Interviewer: How does a small helical binder grip a surface where arginines and lysines are mixed with acidic groups and greasy side chains? That is the problem posed by a putative DUF1104 domain protein from Campylobacter.

Target sequence: MKKLGMVAICIAGSLFASSFEKNTNDELVAMISGADAKMMSEISFELHKRAGVLSEQANKIRADFRDKMRSKISTLKEGERRQFMSEFHKNYDKKIDELSVKEAKNFGFFGKKDRREARDCKIYDRMSKNR

Starting minibinder, 82 residues: GLIKEVIKAIEEALEGVVDEETFAKLIEKLKKLREENPGDDPKDVAIAKEVISILEEDLKDPDMDDGDYYDVLKIIADLLKQ

The two are predicted to dock like this:
Amino acid sequence: MKKLGMVAICIAGSLFASSFEKNTNDELVAMISGADAKMMSEISFELHKRAGVLSEQANKIRADFRDKMRSKISTLKEGERRQFMSEFHKNYDKKIDELSVKEAKNFGFFGKKDRREARDCKIYDRMSKNR
Amino acid sequence: GLIKEVIKAIEEALEGVVDEETFAKLIEKLKKLREENPGDDPKDVAIAKEVISILEEDLKDPDMDDGDYYDVLKIIADLLKQ
Repeated sequence: MKKLGMVAICIAGSLFASSFEKNTNDELVAMISGADAKMMSEISFELHKRAGVLSEQANKIRADFRDKMRSKISTLKEGERRQFMSEFHKNYDKKIDELSVKEAKNFGFFGKKDRREARDCKIYDRMSKNR
Repeated sequence: GLIKEVIKAIEEALEGVVDEETFAKLIEKLKKLREENPGDDPKDVAIAKEVISILEEDLKDPDMDDGDYYDVLKIIADLLKQ
């Protein structure tokens, strides 16, 4: 009976973890207005966990790319490295230019080149003032 | 002097992938260079402080990506070498 109880706990733990796991974010948010403190805490915990998973996925994507790019660049001679980076940036900007306004907004590229130019101008002004 | 060390640090960072972590590490290195080399020339100290200030402001900008970090360092390095 003790082994059966432990197995049931493991299975129930999965089912217990699924009490809000199958609800959409919109459904959970809609439940807030009627939630008591305990239910509110459960909703907040689930949404916080989901946000954490997405953040970790985004962090991993960026870290994996950084590590592989750094490894690749480290194998290049100085001149090859400069040419590689120049071509990388040129192509990256071309990809941004190919996006529609809607796509650029959705992916966070909208106005990015304009803001970069404004930032660069500010840097030039600040540095020339000190020299 | 201090500015040559600042240029060297920036150029070393530019040899690899310039990301948020590299940018932050460079800022800390530049702060240490300033502290360990208080500078005999007030103009050099002022320039180093301005560089650090620019980098700190840009590190806080949520809109920057790796290409932006690289561009900032390249611009500053080029200007310092004039």

Designer: The structures and outcomes here all come from computer modelling, with nothing measured. The site is mostly helical. At the start, binder I54, V72, I75, L79 and L80 cover the target region around I123, Y124 and M127. Acidic binder residues pair with target R66, R70, K112, R119 and R126.

Interviewer: What does the swap Y70->W, in the binder's fourth helix, do?

Designer: Predicted binding is essentially unchanged. Tryptophan rests against target M85 and H89 just as tyrosine does, and binder V17 picks up target I73. The larger ring seems tolerated without adding anything, so the starting design remains the current lead.

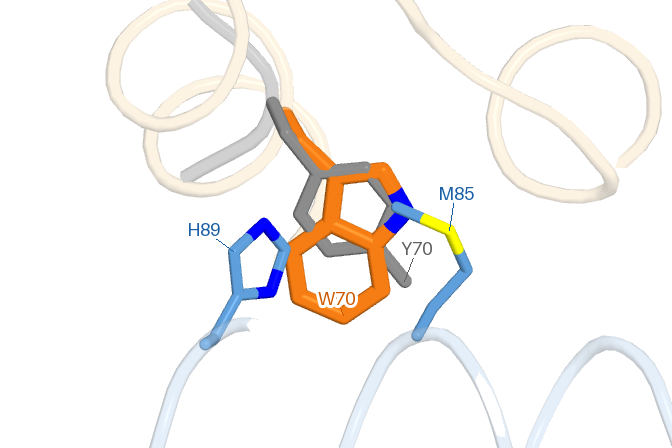
Y70->W beside target M85 and H89, with the old side chain gray, the new one orange and target residues blue. Here and below, any dashes link polar atoms that lie close in one sampled model; a bond that most other predictions lack is treated as absent in the text.

Interviewer: And G67->H, earlier in that helix?

Designer: This variant is predicted to bind much more weakly. Glycine only grazes target H89, and with histidine there is no reliable placement of the binder. That leaves no new contacts to explain why it fares poorly in this sequence.

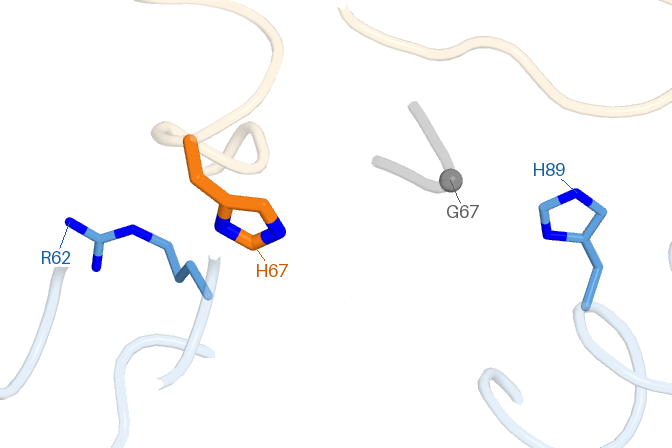
G67->H laid onto the earlier design's pose, near target R62 and H89.

Interviewer: What about L79->K, near the far end of the helix?

Designer: The predicted effect is strongly positive, and this becomes the current lead. Leucine lies against target Y124 and M127. Lysine keeps both and adds a hydrogen bond to target S128, while binder Y70 gains one to target R82. Lysine's hydrocarbon stem can plausibly stand in for leucine while its amino tip reaches a polar partner.

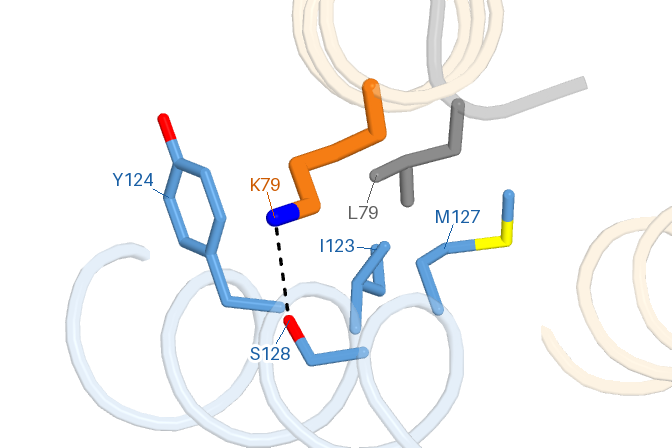
L79->K with target I123, Y124, M127 and S128.

Interviewer: How do E15->Q in the first helix and D58->Y in the third fare together?

Designer: The pair is computed to be very unfavorable. Glutamine replaces a like-charge encounter with target E78 by a hydrogen bond, and its backbone bonds to target R81, but it no longer leans on target R82. Tyrosine settles against target R119 and I123, which aspartate hardly reaches. Elsewhere, binder L14 loses target R82, and binder V17 and D19 lose contact with target R66. Local gains may come at the cost of the wider fit, though neither swap can be blamed individually.

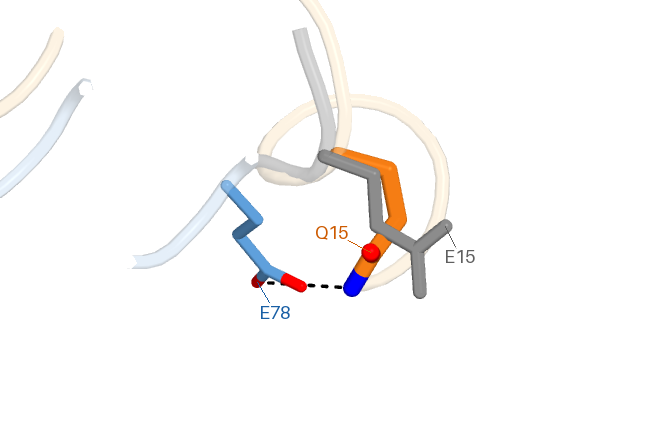
E15->Q near target E78, with the old binder laid onto the new pose.

Interviewer: What happens with G16->W and D19->N, in the loop after the first helix?

Designer: Predicted binding is weaker. Tryptophan reaches target I73, S74 and R81, where glycine offers very little. Asparagine, however, gives up aspartate's salt bridge to target R70 and scarcely meets R66. Binder E15 gains salt bridges to target R81 and R82, while binder L14 and Y70 lose R82. Removing the charge may matter, but the swaps aren't separated.

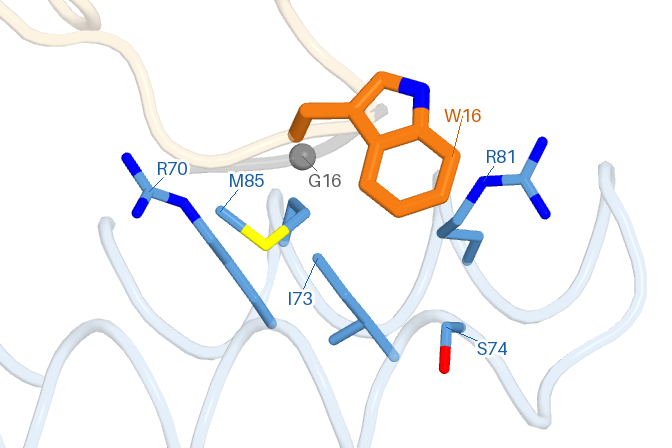
G16->W with target R70, I73, S74, R81 and M85.

Interviewer: In the same loop, V17->R?

Designer: The predicted effect is strongly negative. Valine nestles against target R66, M69 and R70, whereas the arginine variant has no dependable docking. A long cation presumably suits neither the methionine nor the flanking arginines.

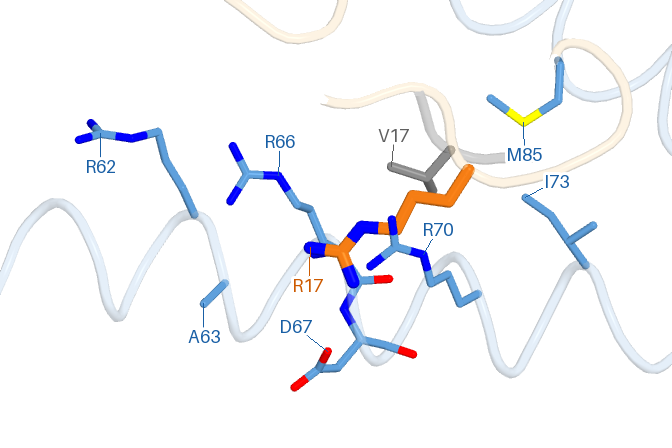
V17->R laid onto the earlier design's pose, with target residues including R66, R70 and I73.

Interviewer: How about I54->F in the third helix, with D65->N in the following loop?

Designer: Together they are predicted to bind far more weakly. Isoleucine fits against target I123, R126 and M127, and aspartate forms salt bridges with target K112 and R116. The variant's position is uncertain. Crowding by the ring, loss of the charge, or both could be responsible.

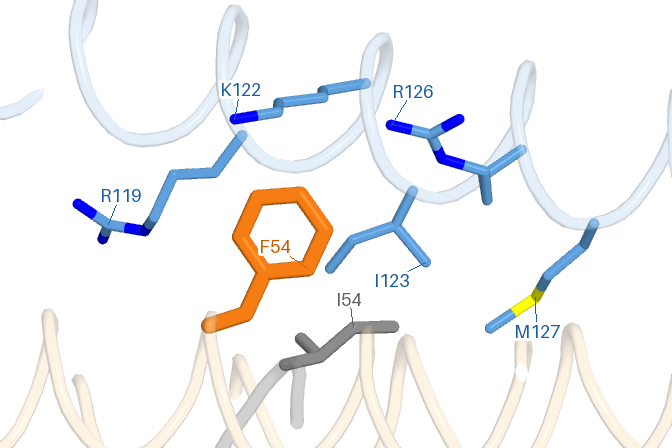
I54->F among target R119, K122, I123, R126 and M127.

Interviewer: And L14->M, in the first helix?

Designer: The predicted effect is about neutral, and the current lead stays. Leucine touches target R82, while methionine just brushes target M85. Binder E11 and E15 gain contacts with R82 as binder Y70 loses its hydrogen bond there, so the changes may simply cancel.

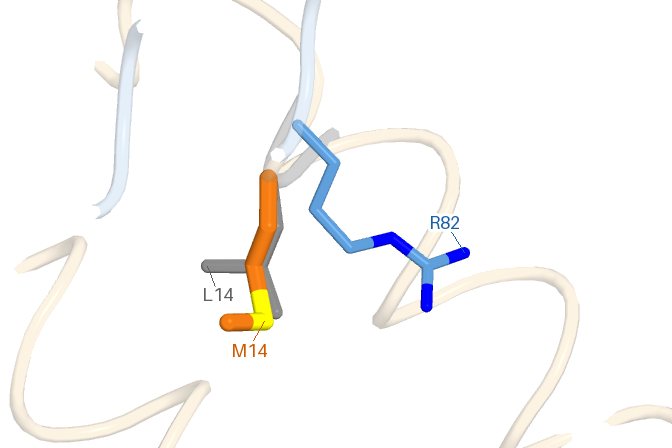
L14->M beside target R82.

Interviewer: What does D71->H do in the fourth helix?

Designer: It is computed to be favorable, and joins K79 in the current lead. Aspartate sits near target D93, a like charge. Histidine removes that pairing, lies against target R116 and D120, and hydrogen-bonds to D120. Binder M64 also meets target R119. These gains apparently outweigh binder Y70 losing target R82, binder K79 losing target Y124, and binder K81 approaching the like-charged R82.

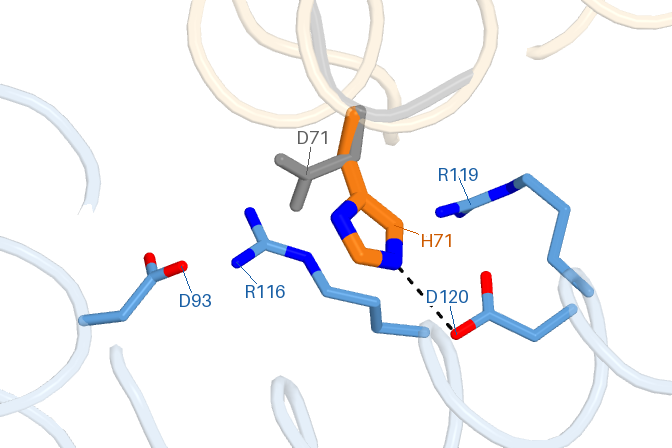
D71->H with target D93, R116, R119 and D120.

Interviewer: What about G16->P?

Designer: Predicted binding is much weaker. Glycine makes only glancing contact with target I73 and M85, yet with proline the model cannot place the binder with any certainty. Proline restricts backbone angles, so it may prevent a loop shape that glycine allows.

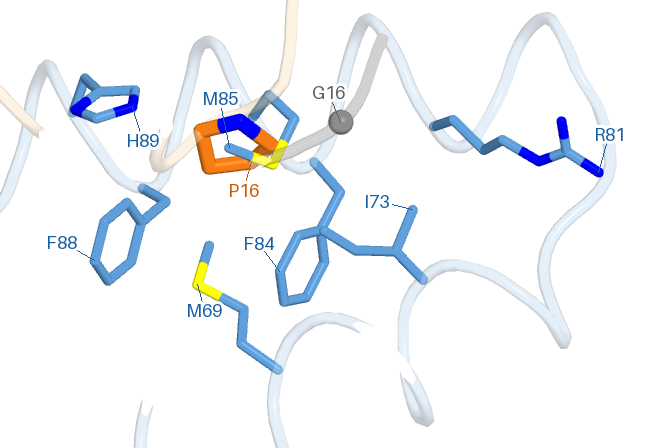
G16->P laid onto the earlier design's pose, with target residues including M69, I73, R81 and M85.

Interviewer: Binder K81 ends the fourth helix near target R82. What does K81->D give?

Designer: That swap is computed to be highly unfavorable, and no trustworthy arrangement emerges. An acid might be expected to relieve the repulsion from the arginine, so the contacts don't explain this result. A nearby like charge is not, by itself, a safe guide to a swap.

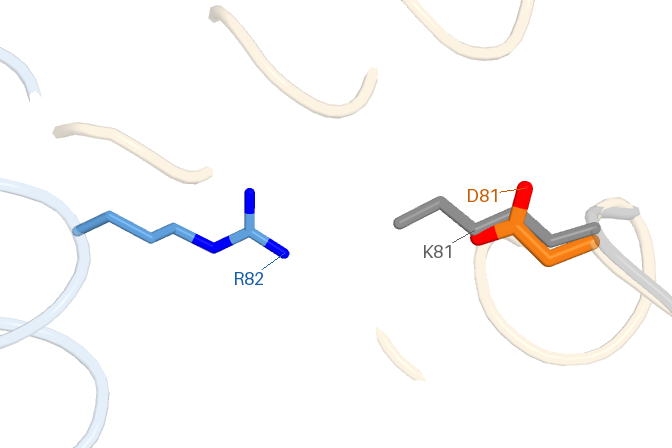
K81->D laid onto the earlier design's pose, near target R82.

Interviewer: And V51->K, in the third helix?

Designer: It is predicted to bind much more weakly. Valine sits against target M127, and the lysine variant finds no convincing fit. Binder K79 touches the same methionine, but has a serine to receive its tip. At position 51, the charge may be buried without a partner.

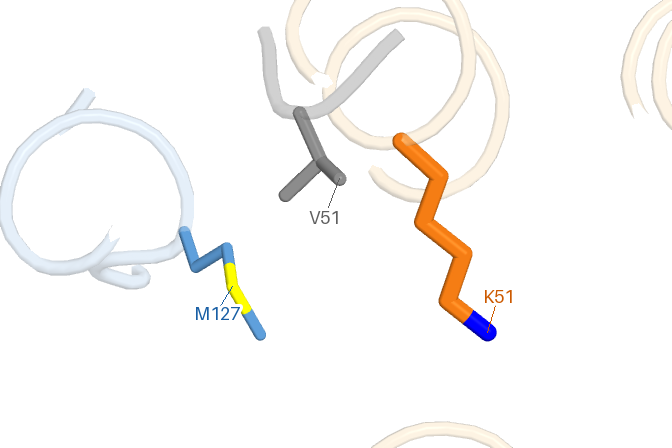
V51->K beside target M127.

Interviewer: How does E50->D fare alongside Q82->N, at the binder's tail?

Designer: The predicted effect is negative. Glutamate contacts target R126 and N130, forming a salt bridge with the arginine. The shorter aspartate hydrogen-bonds to N130 but loses R126. Elsewhere, binder E15 pairs with target R82 and binder K81 no longer lies close to it. Neither residue at binder position 82 has a lasting target contact, so the lost bridge is the likelier cause, though it isn't isolated.

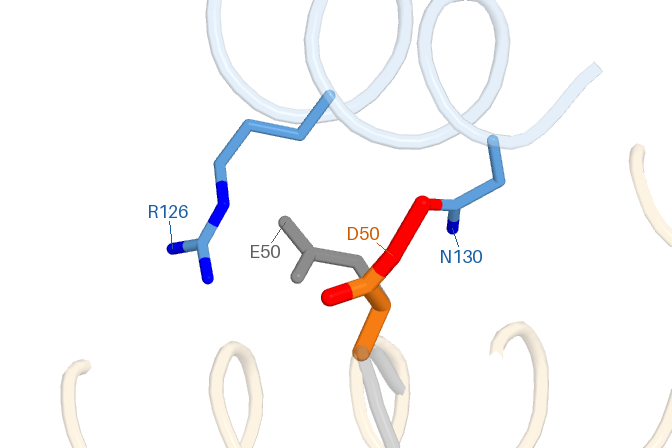
E50->D with target R126 and N130.

Interviewer: What about D66->Y, at the start of the fourth helix?

Designer: Predicted binding is far weaker. Aspartate forms a salt bridge with target R66, whereas tyrosine merely leans on it. Binder V17, E50 and Y70 also lose target R66, N130 and M85, respectively. Trading charge for bulk seems to disturb the fit well beyond this spot.

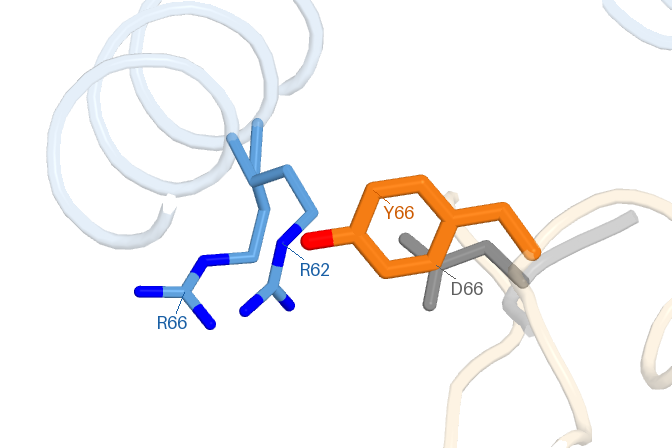
D66->Y near target R62 and R66.

Interviewer: And E50->R?

Designer: This is computed to be strongly unfavorable. Arginine still touches target R126 and N130, and hydrogen-bonds to the R126 backbone, but the salt bridge is gone. Binder L14, Y70 and H71 also lose contacts. Both replacements at position 50 forfeit that bridge, suggesting it needs negative charge and glutamate's reach.

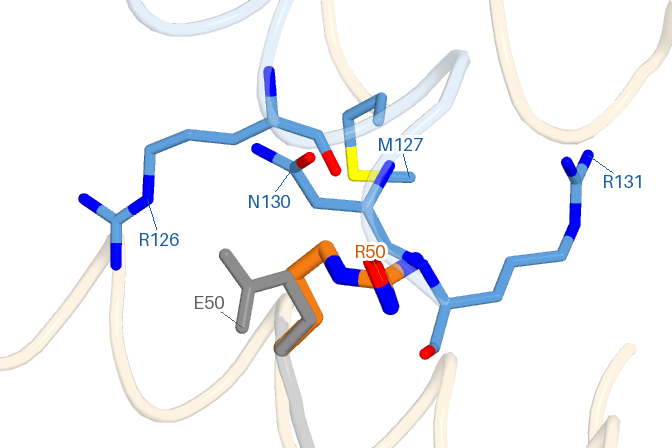
E50->R with target R126, M127, N130 and R131.

Interviewer: What does H71->N do?

Designer: The variant is predicted to bind more weakly. Asparagine loses histidine's hold on target D120 and only skims R116, although binder K79 regains target Y124. Since asparagine is also uncharged, histidine's advantage probably includes the ring's own contacts, beyond removing an acid.

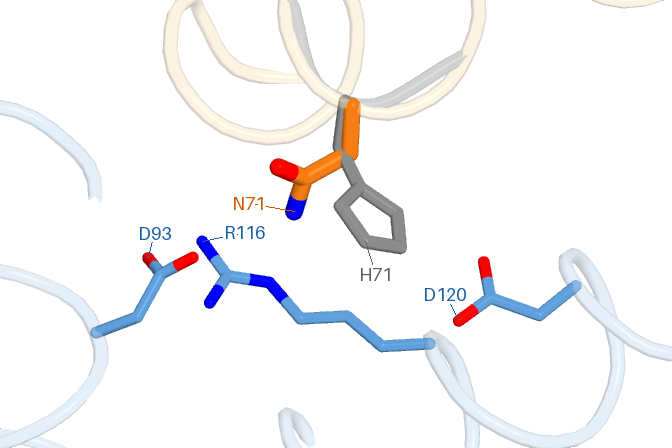
H71->N with target D93, R116 and D120.

Interviewer: What happens with G67->H and I75->K together, both in the fourth helix?

Designer: The predicted effect is positive, and both enter the current lead. Where glycine hardly meets the target, histidine hydrogen-bonds to target H89 and D93 and rests against H89 and Y92. Lysine keeps isoleucine's contacts with target D120 and I123, gives up Y124, and adds a salt bridge to D120. Binder D58 gains a bridge to target K122 and binder I76 meets target I123, while binder L14, E50 and H71 lose target R82, N130 and D120, respectively.

G67->H alone was computed to be very unfavorable in the starting design, which lacked K79, H71 and K75. Its effect may depend on those surroundings, and neither swap here can take sole credit.

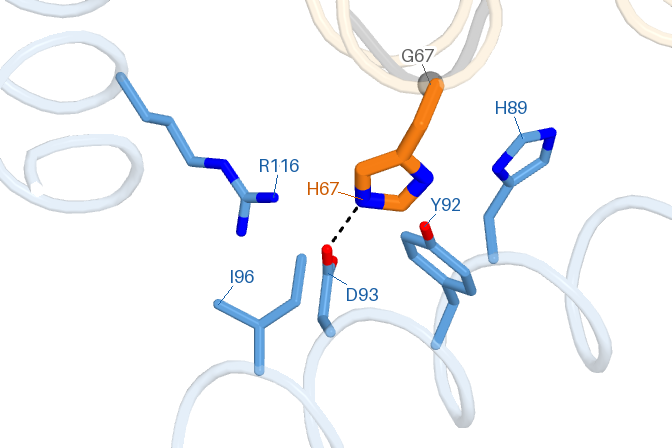
G67->H with target H89, Y92, D93, I96 and R116.

Interviewer: Which design comes out best overall?

Designer: That one, carrying L79->K, D71->H, G67->H and I75->K. Its predicted binding is much stronger than the starting design's, and the model is confident in its interface.

Final sequence: GLIKEVIKAIEEALEGVVDEETFAKLIEKLKKLREENPGDDPKDVAIAKEVISILEEDLKDPDMDDHDYYHVLKKIADKLKQ

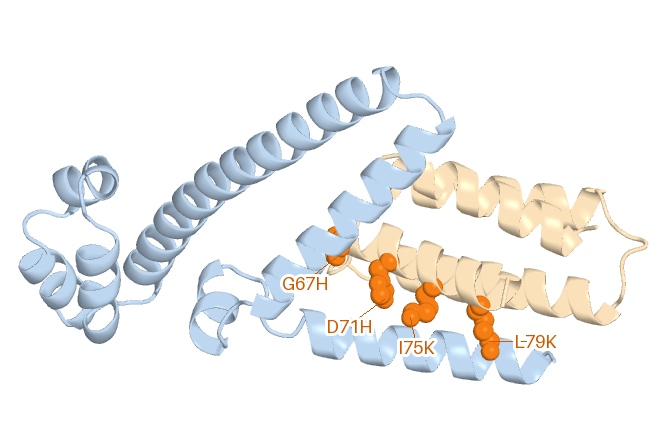
The whole final complex, with the target pale blue, the binder pale orange and side chains that differ from the start as orange spheres.

Interviewer: So what does this target want from a binder?

Designer: The predictions favor compact hydrophobic side chains at binder V17, against target M69, and at V51 and I54, against the I123 and M127 patch. They favor keeping acids opposite the target's basic residues: binder E50 for R126, D66 for R66 and, on less direct evidence, D19 for R70 and D65 for K112.

Along the binder's fourth helix, they favor side chains that combine surface contact with a polar group. K79 spans target M127 and reaches S128, and H71 lies against target R116. As a pair, H67 meets target H89 and D93 while K75 bridges to target D120. Either tyrosine or tryptophan serves at binder position 70.

The predictions argue against positive charge at binder positions 17, 50 and 51, proline at 16, tyrosine at 66, and aspartate at 71 or 81. Above all, they favor new contacts that leave the existing hydrophobic fit and salt bridges in place.